Target: Pathogenicity locus, from Bacillales

Target sequence: MLRKQKVKLAAIASFQTHDLARVLGCTEERAKLLIALAQFQTIPSAGPDLAKHVIDLGVYSLAELKGKDPAELFDQLERLYGFRIDPCVEDGIRLMVHHAETPCSGKRWWDFTEERKWYRQKHGYPDTRPER

Starting minibinder sequence: ESLRKRIVRRARRFYRRRFGGRNSYVENMFDEFLNSDSYSDSEFNSMLDYLADRFGEDVDEFFDRLAQ

Predicted structure:
């Protein structure tokens, strides 16, 4: 099952936007979204929720994450949602930025928990963080 | 069956009972540790660090509780 799921994701992720739109009979905006969701989920430990979080940041490709600060991206996401979210979401964003810069690392989102805890202990969160 | 797999299965039970909802972050984590033996000690410890924080516990005490 997981192997077949990853094969389907890789196939979708390889489409050009207008080709997928034509095959599925959907808009190019819809095809762009589906391709991005598939591309993000090919990354080990990245599932549908992480892919959606990246899309909610306005990011539709890994290339857009290169050089980005994952702590700032997490804070942007909390501002967007208006409430505090599970800190594993920051660990997932740290994975996505890392993978964009170092694709063959073999890392999982939980490999970034210690780094995130250290960062937040030292630097905290912005004053604009949602209260709850 | 290994001690680590028992620990992971028990952690998944505790997580689901305590937090109710499922998200694909944690479900992918539990699935990886249950379905593979190719992870490092460092990766296993990172999983425990995340979970201990979620439960508000010291990681060594959390591990001991899971290993009982």
């Amino acid at each position: 099952m997981l192997r077949k799921q990853k094969v389907k994701l890789a196939a979708i992720a390889s489409f050009q936007t207008h080709d997928l739109a034509r095959v599925l009979g959907c808009t190019e905006e819809r095809a762009k979204l589906l391709i991005a969701l598939a591309q993000f989920q090919t990354i080990p430990s990245a599932g549908p929720d992480l892919a959606k979080h990246v899309i909610d940041l306005g990011v539709y490709s890994l290339a857009e994450l290169k050089g980005k600060d994952p702590a700032e991206l997490f804070d942007q996401l909390e501002r967007l949602y208006g409430f505090r979210i599970d800190p594993c979401v920051e660990d997932g964003i740290r994975l996505m930025v890392h993978h964009a810069e170092t694709p063959c690392s073999g890392k999982r989102w939980w490999d970034f928990t210690e780094e995130r805890k250290w960062y937040r202990q030292k630097h905290g969160y912005p004053d604009t963080r949602p209260e709850r | 069956e290994s001690l680590r797999k028992r620990i992971v299965r028990r952690a998944r039970r505790f997580y689901r009972r305590r937090f109710g909802g499922r998200n694909s972050y944690v479900e992918n984590m539990f699935d990886e540790f249950l379905n593979s033996d190719s992870y490092s000690d460092s990766e296993f410890n990172s999983m425990l660090d995340y979970l201990a924080d979620r439960f508000g516990e010291d990681v060594d005490e959390f591990f001991d509780r899971l290993a009982q």

All structures and outcomes here are computed rather than measured, and real binding may differ.

## Variant 1

Binder E32 lies against target R108 and W110, forming a salt bridge with R108, while binder E43 sits near the like-charged target D111. Which way does binding move with E32Y and E43D?

Prediction: Nowhere; it stays about flat. Y32 keeps the packing and D43 takes up a bridge to R108, perhaps compensating for the lost one. Only improvements carry forward, so the starting design remains the incumbent, the base for new variants.

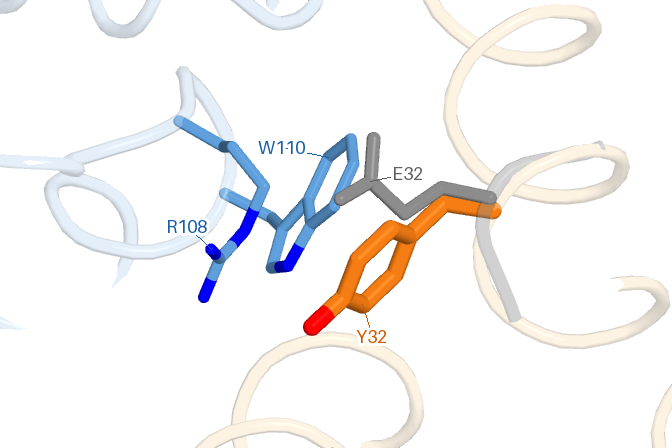
E32Y beside target R108 and W110, with the old side chain gray, the new one orange and the target's residues blue. Dashes in these pictures mark polar contacts in a single prediction; some don't hold up in repeat predictions, and the text doesn't count them.

## Variant 2

Binder Y15 grazes target D86, and binder S46 rests on target W110. Is the variant with Y15Q and S46R a stronger binder?

Prediction: No, it is weaker. Q15 makes no lasting contact, R46 trades W110 for a salt bridge with target D111, and binder S24 loses backbone hydrogen bonding with target D49. The new charge pair may not repay these losses.

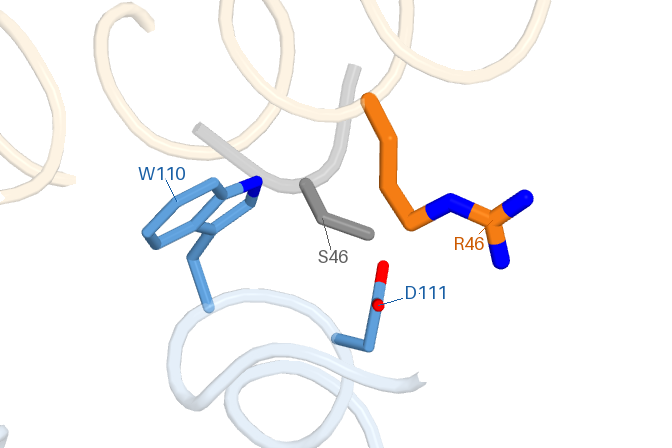
S46R with target W110 and D111.

## Variant 3

Binder N28 hydrogen-bonds to the backbone of target S45, and binder E32 pairs with target R108. Can a variant with N28F and E32D out-bind the incumbent?

Prediction: No, it falls short. F28 meets target G47 but gives up the hydrogen bond, while the shorter D32 keeps the bridge without packing against R108. Either loss could be responsible.

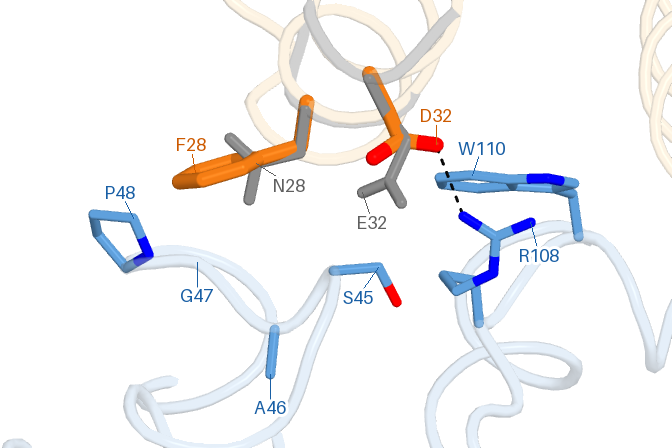
N28F and E32D with target S45, G47, R108 and W110.

## Variant 4

Binder Y25 nestles among target D49, L50, H53, C88, V89 and W109, hydrogen-bonding to H53 and, through its backbone, W109. Binder Y50 covers target C88, W109 and T113 and hydrogen-bonds to D86. Do Y25T and Y50L damage the interface?

Prediction: Yes, binding likely suffers badly. The binder can no longer be placed reliably. Smaller side chains probably cannot fill the space the rings occupy around W109.

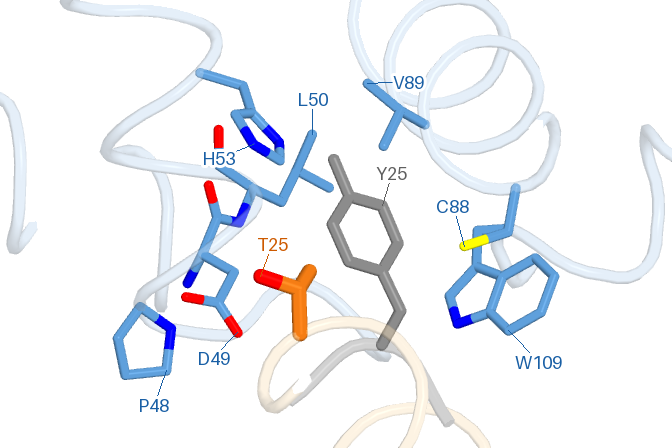
Y25T laid onto the incumbent's pose, among target L50, H53, C88, V89 and W109.

## Variant 5

Binder E43 is near the acidic target D111, and binder Y50 donates a hydrogen bond to target D86. What do E43L and Y50F mean for target engagement?

Prediction: Probably much weaker engagement. No dependable complex emerges. Phenylalanine lacks the hydroxyl that reaches D86, a plausible cause, although the mutations cannot be separated here.

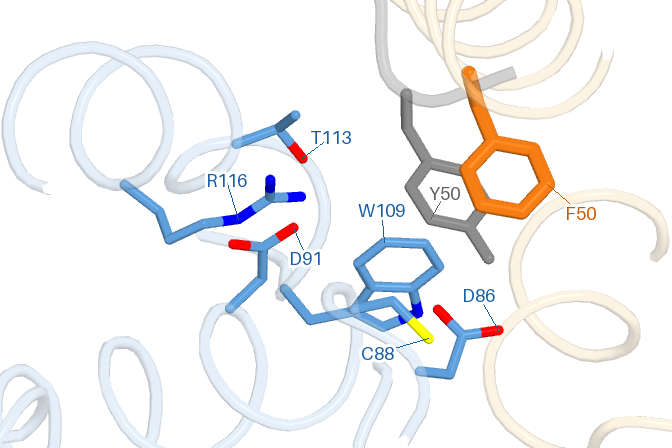
Y50F with target D86, C88, W109 and T113.

## Variant 6

Binder M29 lies across target W109 and W110, whereas binder Y15 only brushes target D86. In which direction do Y15F and M29Q take binding?

Prediction: Steeply downward. The binder's position becomes uncertain. Methionine's flexible, nonpolar chain suits tryptophan rings, and burying a polar amide there is probably costly, though Y15F may contribute.

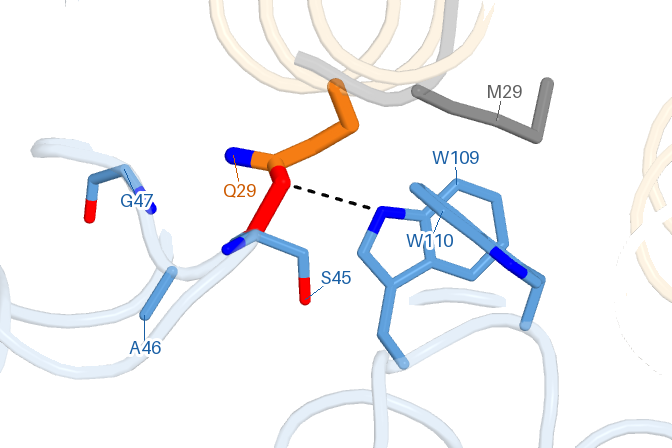
M29Q with target S45, W109 and W110.

## Variant 7

Binder M47 scarcely reaches target W110, and the hydroxyl of binder Y50 engages target D86. Do M47V and Y50F make a stronger binder?

Prediction: No, a far weaker one. Both new residues touch W110, which binder F33 leaves, and F50 loses target D86 and C88. The hydroxyl may hold the ring in place in this design, though valine could also unsettle the helix.

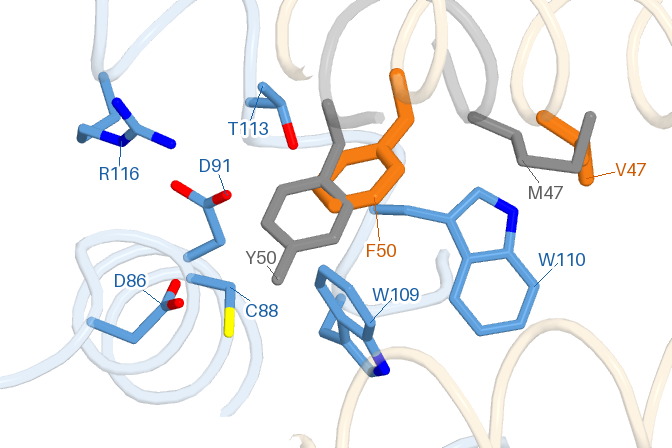
Y50F and M47V with target D86, C88, W109 and W110.

## Variant 8

Binder Y15 skims target D86, and binder E32 offsets the charge of target R108. Can Y15I with E32K beat the incumbent?

Prediction: No, it falls far short. There is no trustworthy arrangement to inspect, but lysine presumably turns attraction to R108 into repulsion. Losing the ring at binder position 15 may add to the cost.

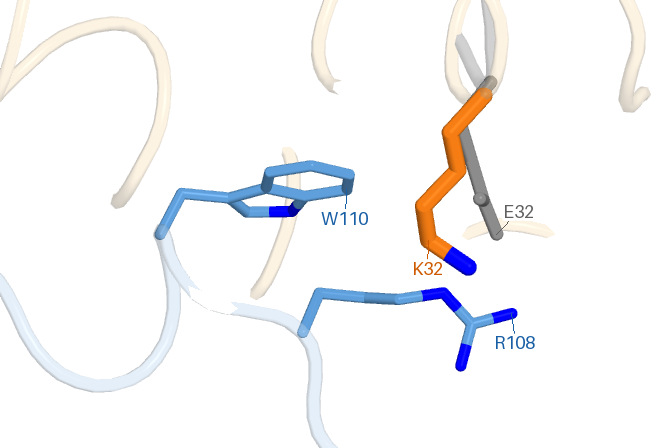
E32K laid onto the incumbent's pose, beside target R108 and W110.

## Variant 9

Binder S24 hydrogen-bonds with target D49, and binder S46 touches target W110. Would you expect S24K and S46H to harm the interface?

Prediction: No, binding likely holds. K24 merely rests against target D49, while H46 keeps W110 and adds a hydrogen bond to target D111. Gains may balance losses, and neither mutation is kept.

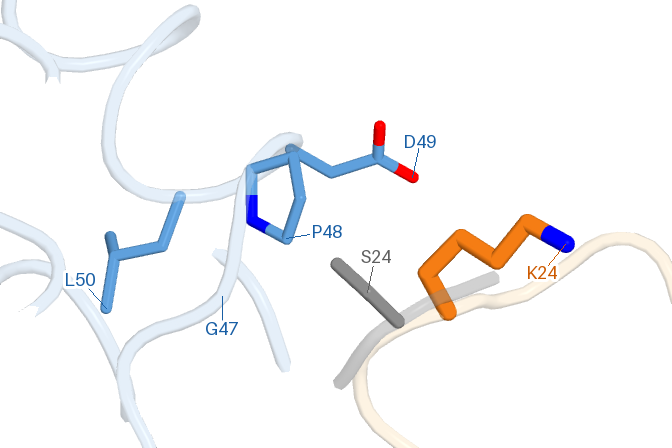
S24K with target G47, P48, D49 and L50.

## Variant 10

Binder E32 and R54 form salt bridges with target R108 and D86, respectively. What follows for engagement from E32Y and R54V?

Prediction: Probably a large loss. Y32 still lies on target R108 and W110, but V54 has no stable contact and both bridges are gone. Since E32Y is tolerated alongside E43D, suspicion falls on R54V or on the combined loss.

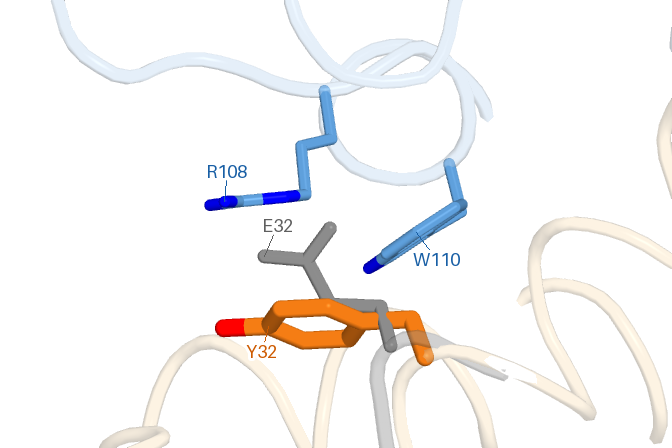
E32Y with target R108 and W110.

## Variant 11

Binder N28 hydrogen-bonds to target S45, and binder R54 pairs with target D86. Where does binding go with N28L and R54Y?

Prediction: It stays about level. L28 only skims target S45, A46 and G47, and Y54 brushes D86. Neither polar link seems essential, perhaps because binder V26 gains contact with target W109. The incumbent stays.

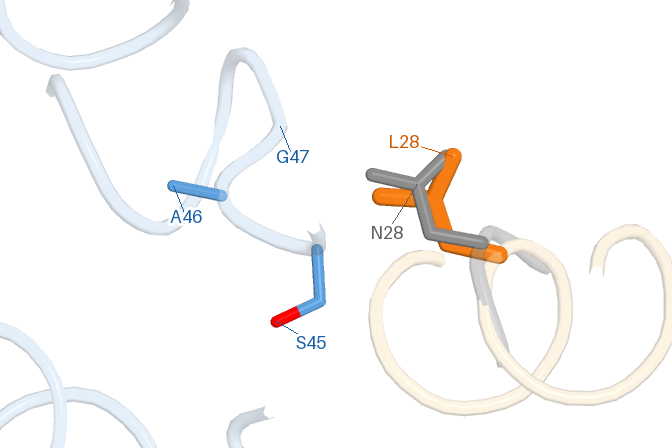
N28L with target S45, A46 and G47.

## Variant 12

In the binder's third helix, D49 sits near the like-charged target E114, and D53 leans on target K117. Is the variant with D49P and D53G stronger?

Prediction: No, it is much weaker. The binder finds no convincing placement. Proline interrupts helical hydrogen bonding and glycine loosens the backbone, so the helix presenting binder Y50 is probably disrupted.

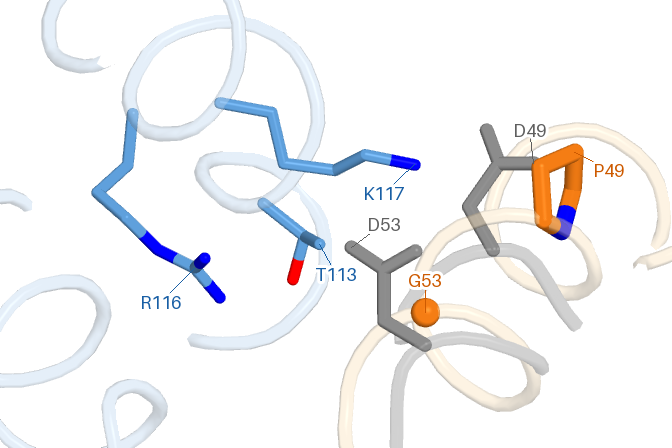
D53G and D49P laid onto the incumbent's pose, near target T113, R116 and K117.

## Variant 13

Binder S46 meets target W110, and binder D49 neighbors target E114. Can S46T with D49P out-bind the incumbent?

Prediction: No, it trails by a wide margin. Again the complex is poorly defined. The shared proline is the likeliest cause, although branched threonine is also a mediocre helix former.

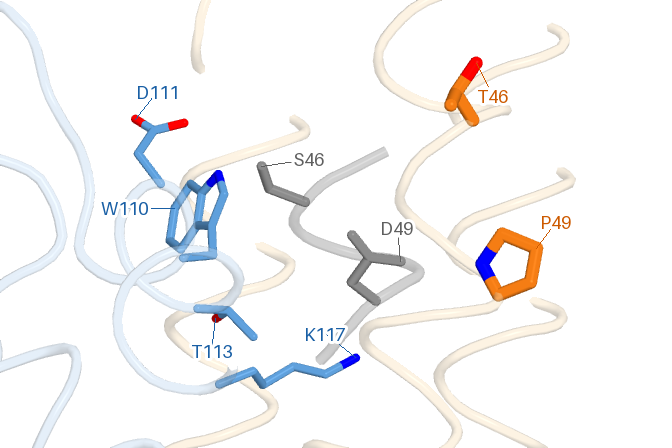
S46T and D49P laid onto the incumbent's pose, near target W110, D111, T113 and K117.

## Variant 14

Binder Y25 hydrogen-bonds to target H53, and binder E32 bridges to target R108. Do Y25F and E32K hurt the interface?

Prediction: Yes, likely severely. F25 preserves the ring's packing but loses the bond to H53, and K32 brings positive charge beside R108. Both variants containing E32K fare poorly, which suggests repulsion and leaves the hydroxyl's worth unsettled.

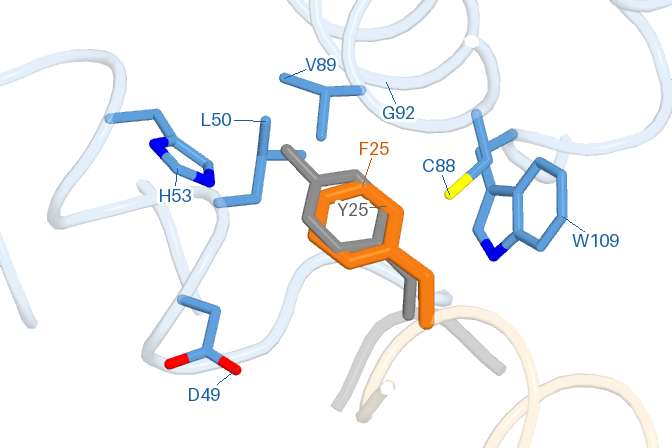
Y25F with target L50, H53, C88, V89 and W109.

## Variant 15

Binder S46 rests on target W110, while binder Y50 spans target D86, C88, W109 and T113. How does engagement respond to S46A and Y50H?

Prediction: It probably weakens greatly. A46 hardly reaches the target. H50 touches W110 and hydrogen-bonds to T113 but leaves D86 and C88, suggesting that a smaller, more polar ring fills this site poorly.

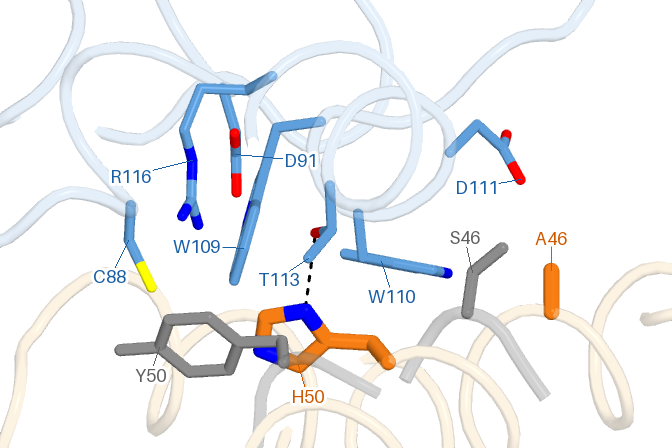
Y50H and S46A with target C88, W109, W110 and T113.

## Variant 16

Binder S46 and D49 are small residues beside target W110 and E114, respectively. Which way do S46F and D49W push binding?

Prediction: Sharply downward. With no reliable geometry, contacts cannot explain the result. Bulky rings on neighboring helical turns may crowd the binder away from the target.

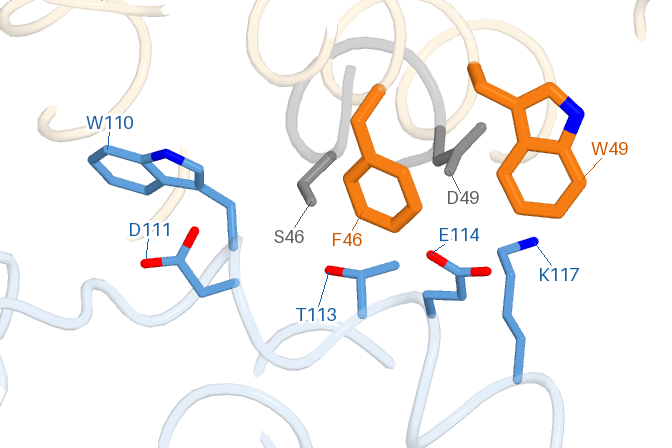
S46F and D49W with target W110, D111, T113 and E114.

## Variant 17

Binder N23, in a loop, lightly touches target D49 and D86, and binder Y50 covers target C88, W109 and T113. Do N23G and Y50K give a stronger binder?

Prediction: No, a much weaker one. The docking is uncertain. Lysine probably substitutes poorly for a ring on this largely nonpolar patch, and glycine may slacken the loop.

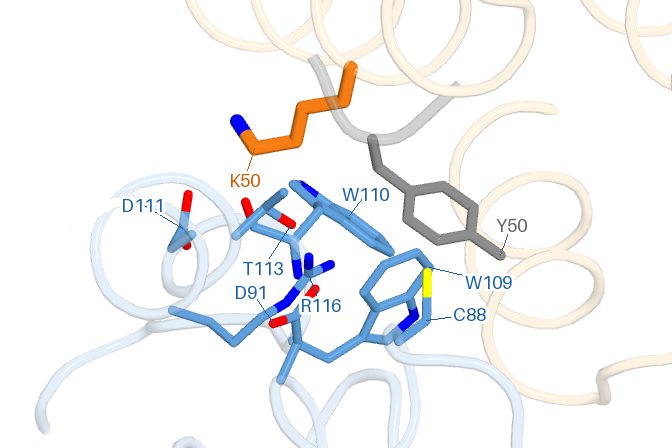
Y50K with target C88, W109, W110 and T113.

## Variant 18

Binder E43 and D49 lie near target D111 and E114, respectively, and all are acidic. Can E43L with D49N surpass the incumbent?

Prediction: Yes, it can. L43 settles against target R108 and W110, its backbone hydrogen-bonding to W110. N49 hydrogen-bonds to E114 and binder S46 to D111, while binder Y50 loses its bond to target D86.

Relief of repulsion and added packing probably both help. E43L also appears in a much poorer variant with Y50F, so its partner seems to matter. This variant becomes the incumbent, carrying both mutations forward.

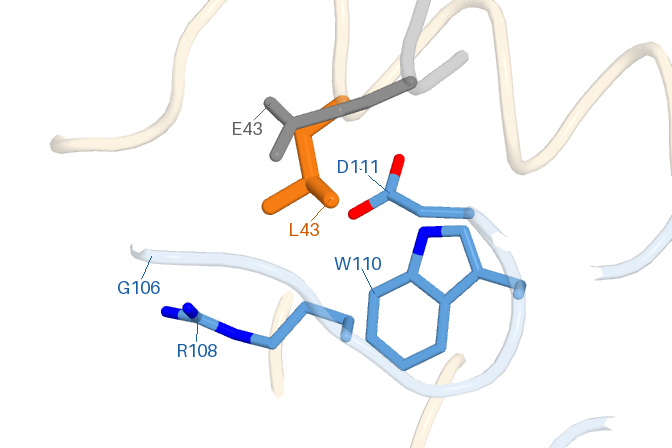
E43L with target R108, W110 and D111.

## Variant 19

In the new incumbent, binder F33 lies on target W110, and binder Y50 on target C88, W109 and T113. Would F33L and Y50F damage this interface?

Prediction: No, they likely benefit binding. L33 and F50 keep the same partners, and binder N28 now packs against target S45, so contacts say little about the gain.

Unlike the earlier Y50F variants, this one starts with no bond from Y50 to target D86, so shedding the hydroxyl may cost little. Neither mutation can be credited alone, and both are kept.

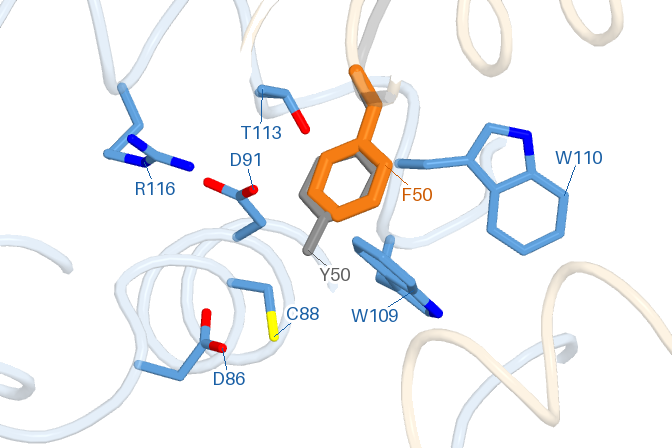
Y50F with target D86, C88, W109 and T113.

## What the target favors

The best design carries F33L, E43L, D49N and Y50F, and is predicted to bind far better than the start.

Final sequence: ESLRKRIVRRARRFYRRRFGGRNSYVENMFDELLNSDSYSDSLFNSMLNFLADRFGEDVDEFFDRLAQ

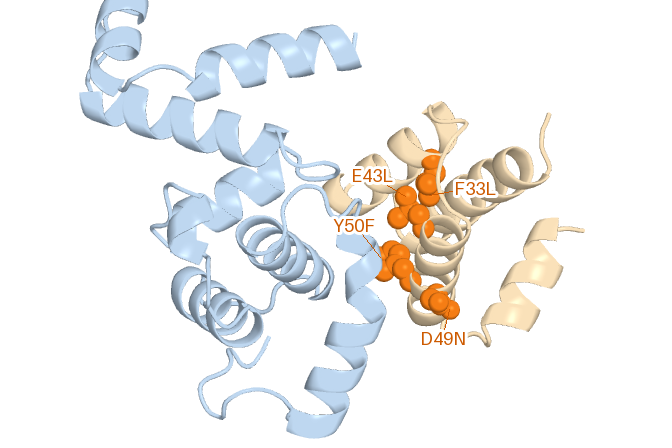
The final complex, with the target pale blue, the binder pale orange and the mutated side chains as orange spheres.

The predictions favor nonpolar cover for target W109 and W110. Binder Y25 and a six-membered aromatic ring at position 50 both meet target C88 and W109, with phenylalanine at 50 succeeding only alongside the other final mutations. Binder V26 adds contact with W109, M29 spans both tryptophans, and L33 and L43 cover W110.

Around this core, they favor compatible charges. An acid at binder position 32 pairs with target R108, and neutral residues at 43 and 49 suit target D111 and E114. Binder D53 bridges to target K117 and binder R54 to target D86, though the latter bridge can be spared in one variant. Serine or histidine at binder position 46 can touch W110 while hydrogen-bonding to D111, and positions 24 and 28 tolerate some change.

The predictions disfavor binders with lysine at 32, glutamine at 29, smaller or nonaromatic replacements for the rings at 25 and 50, bulky rings at both 46 and 49, or proline in the third helix. Because the mutations all come in pairs, each of these preferences is an inference that may depend on the surrounding sequence.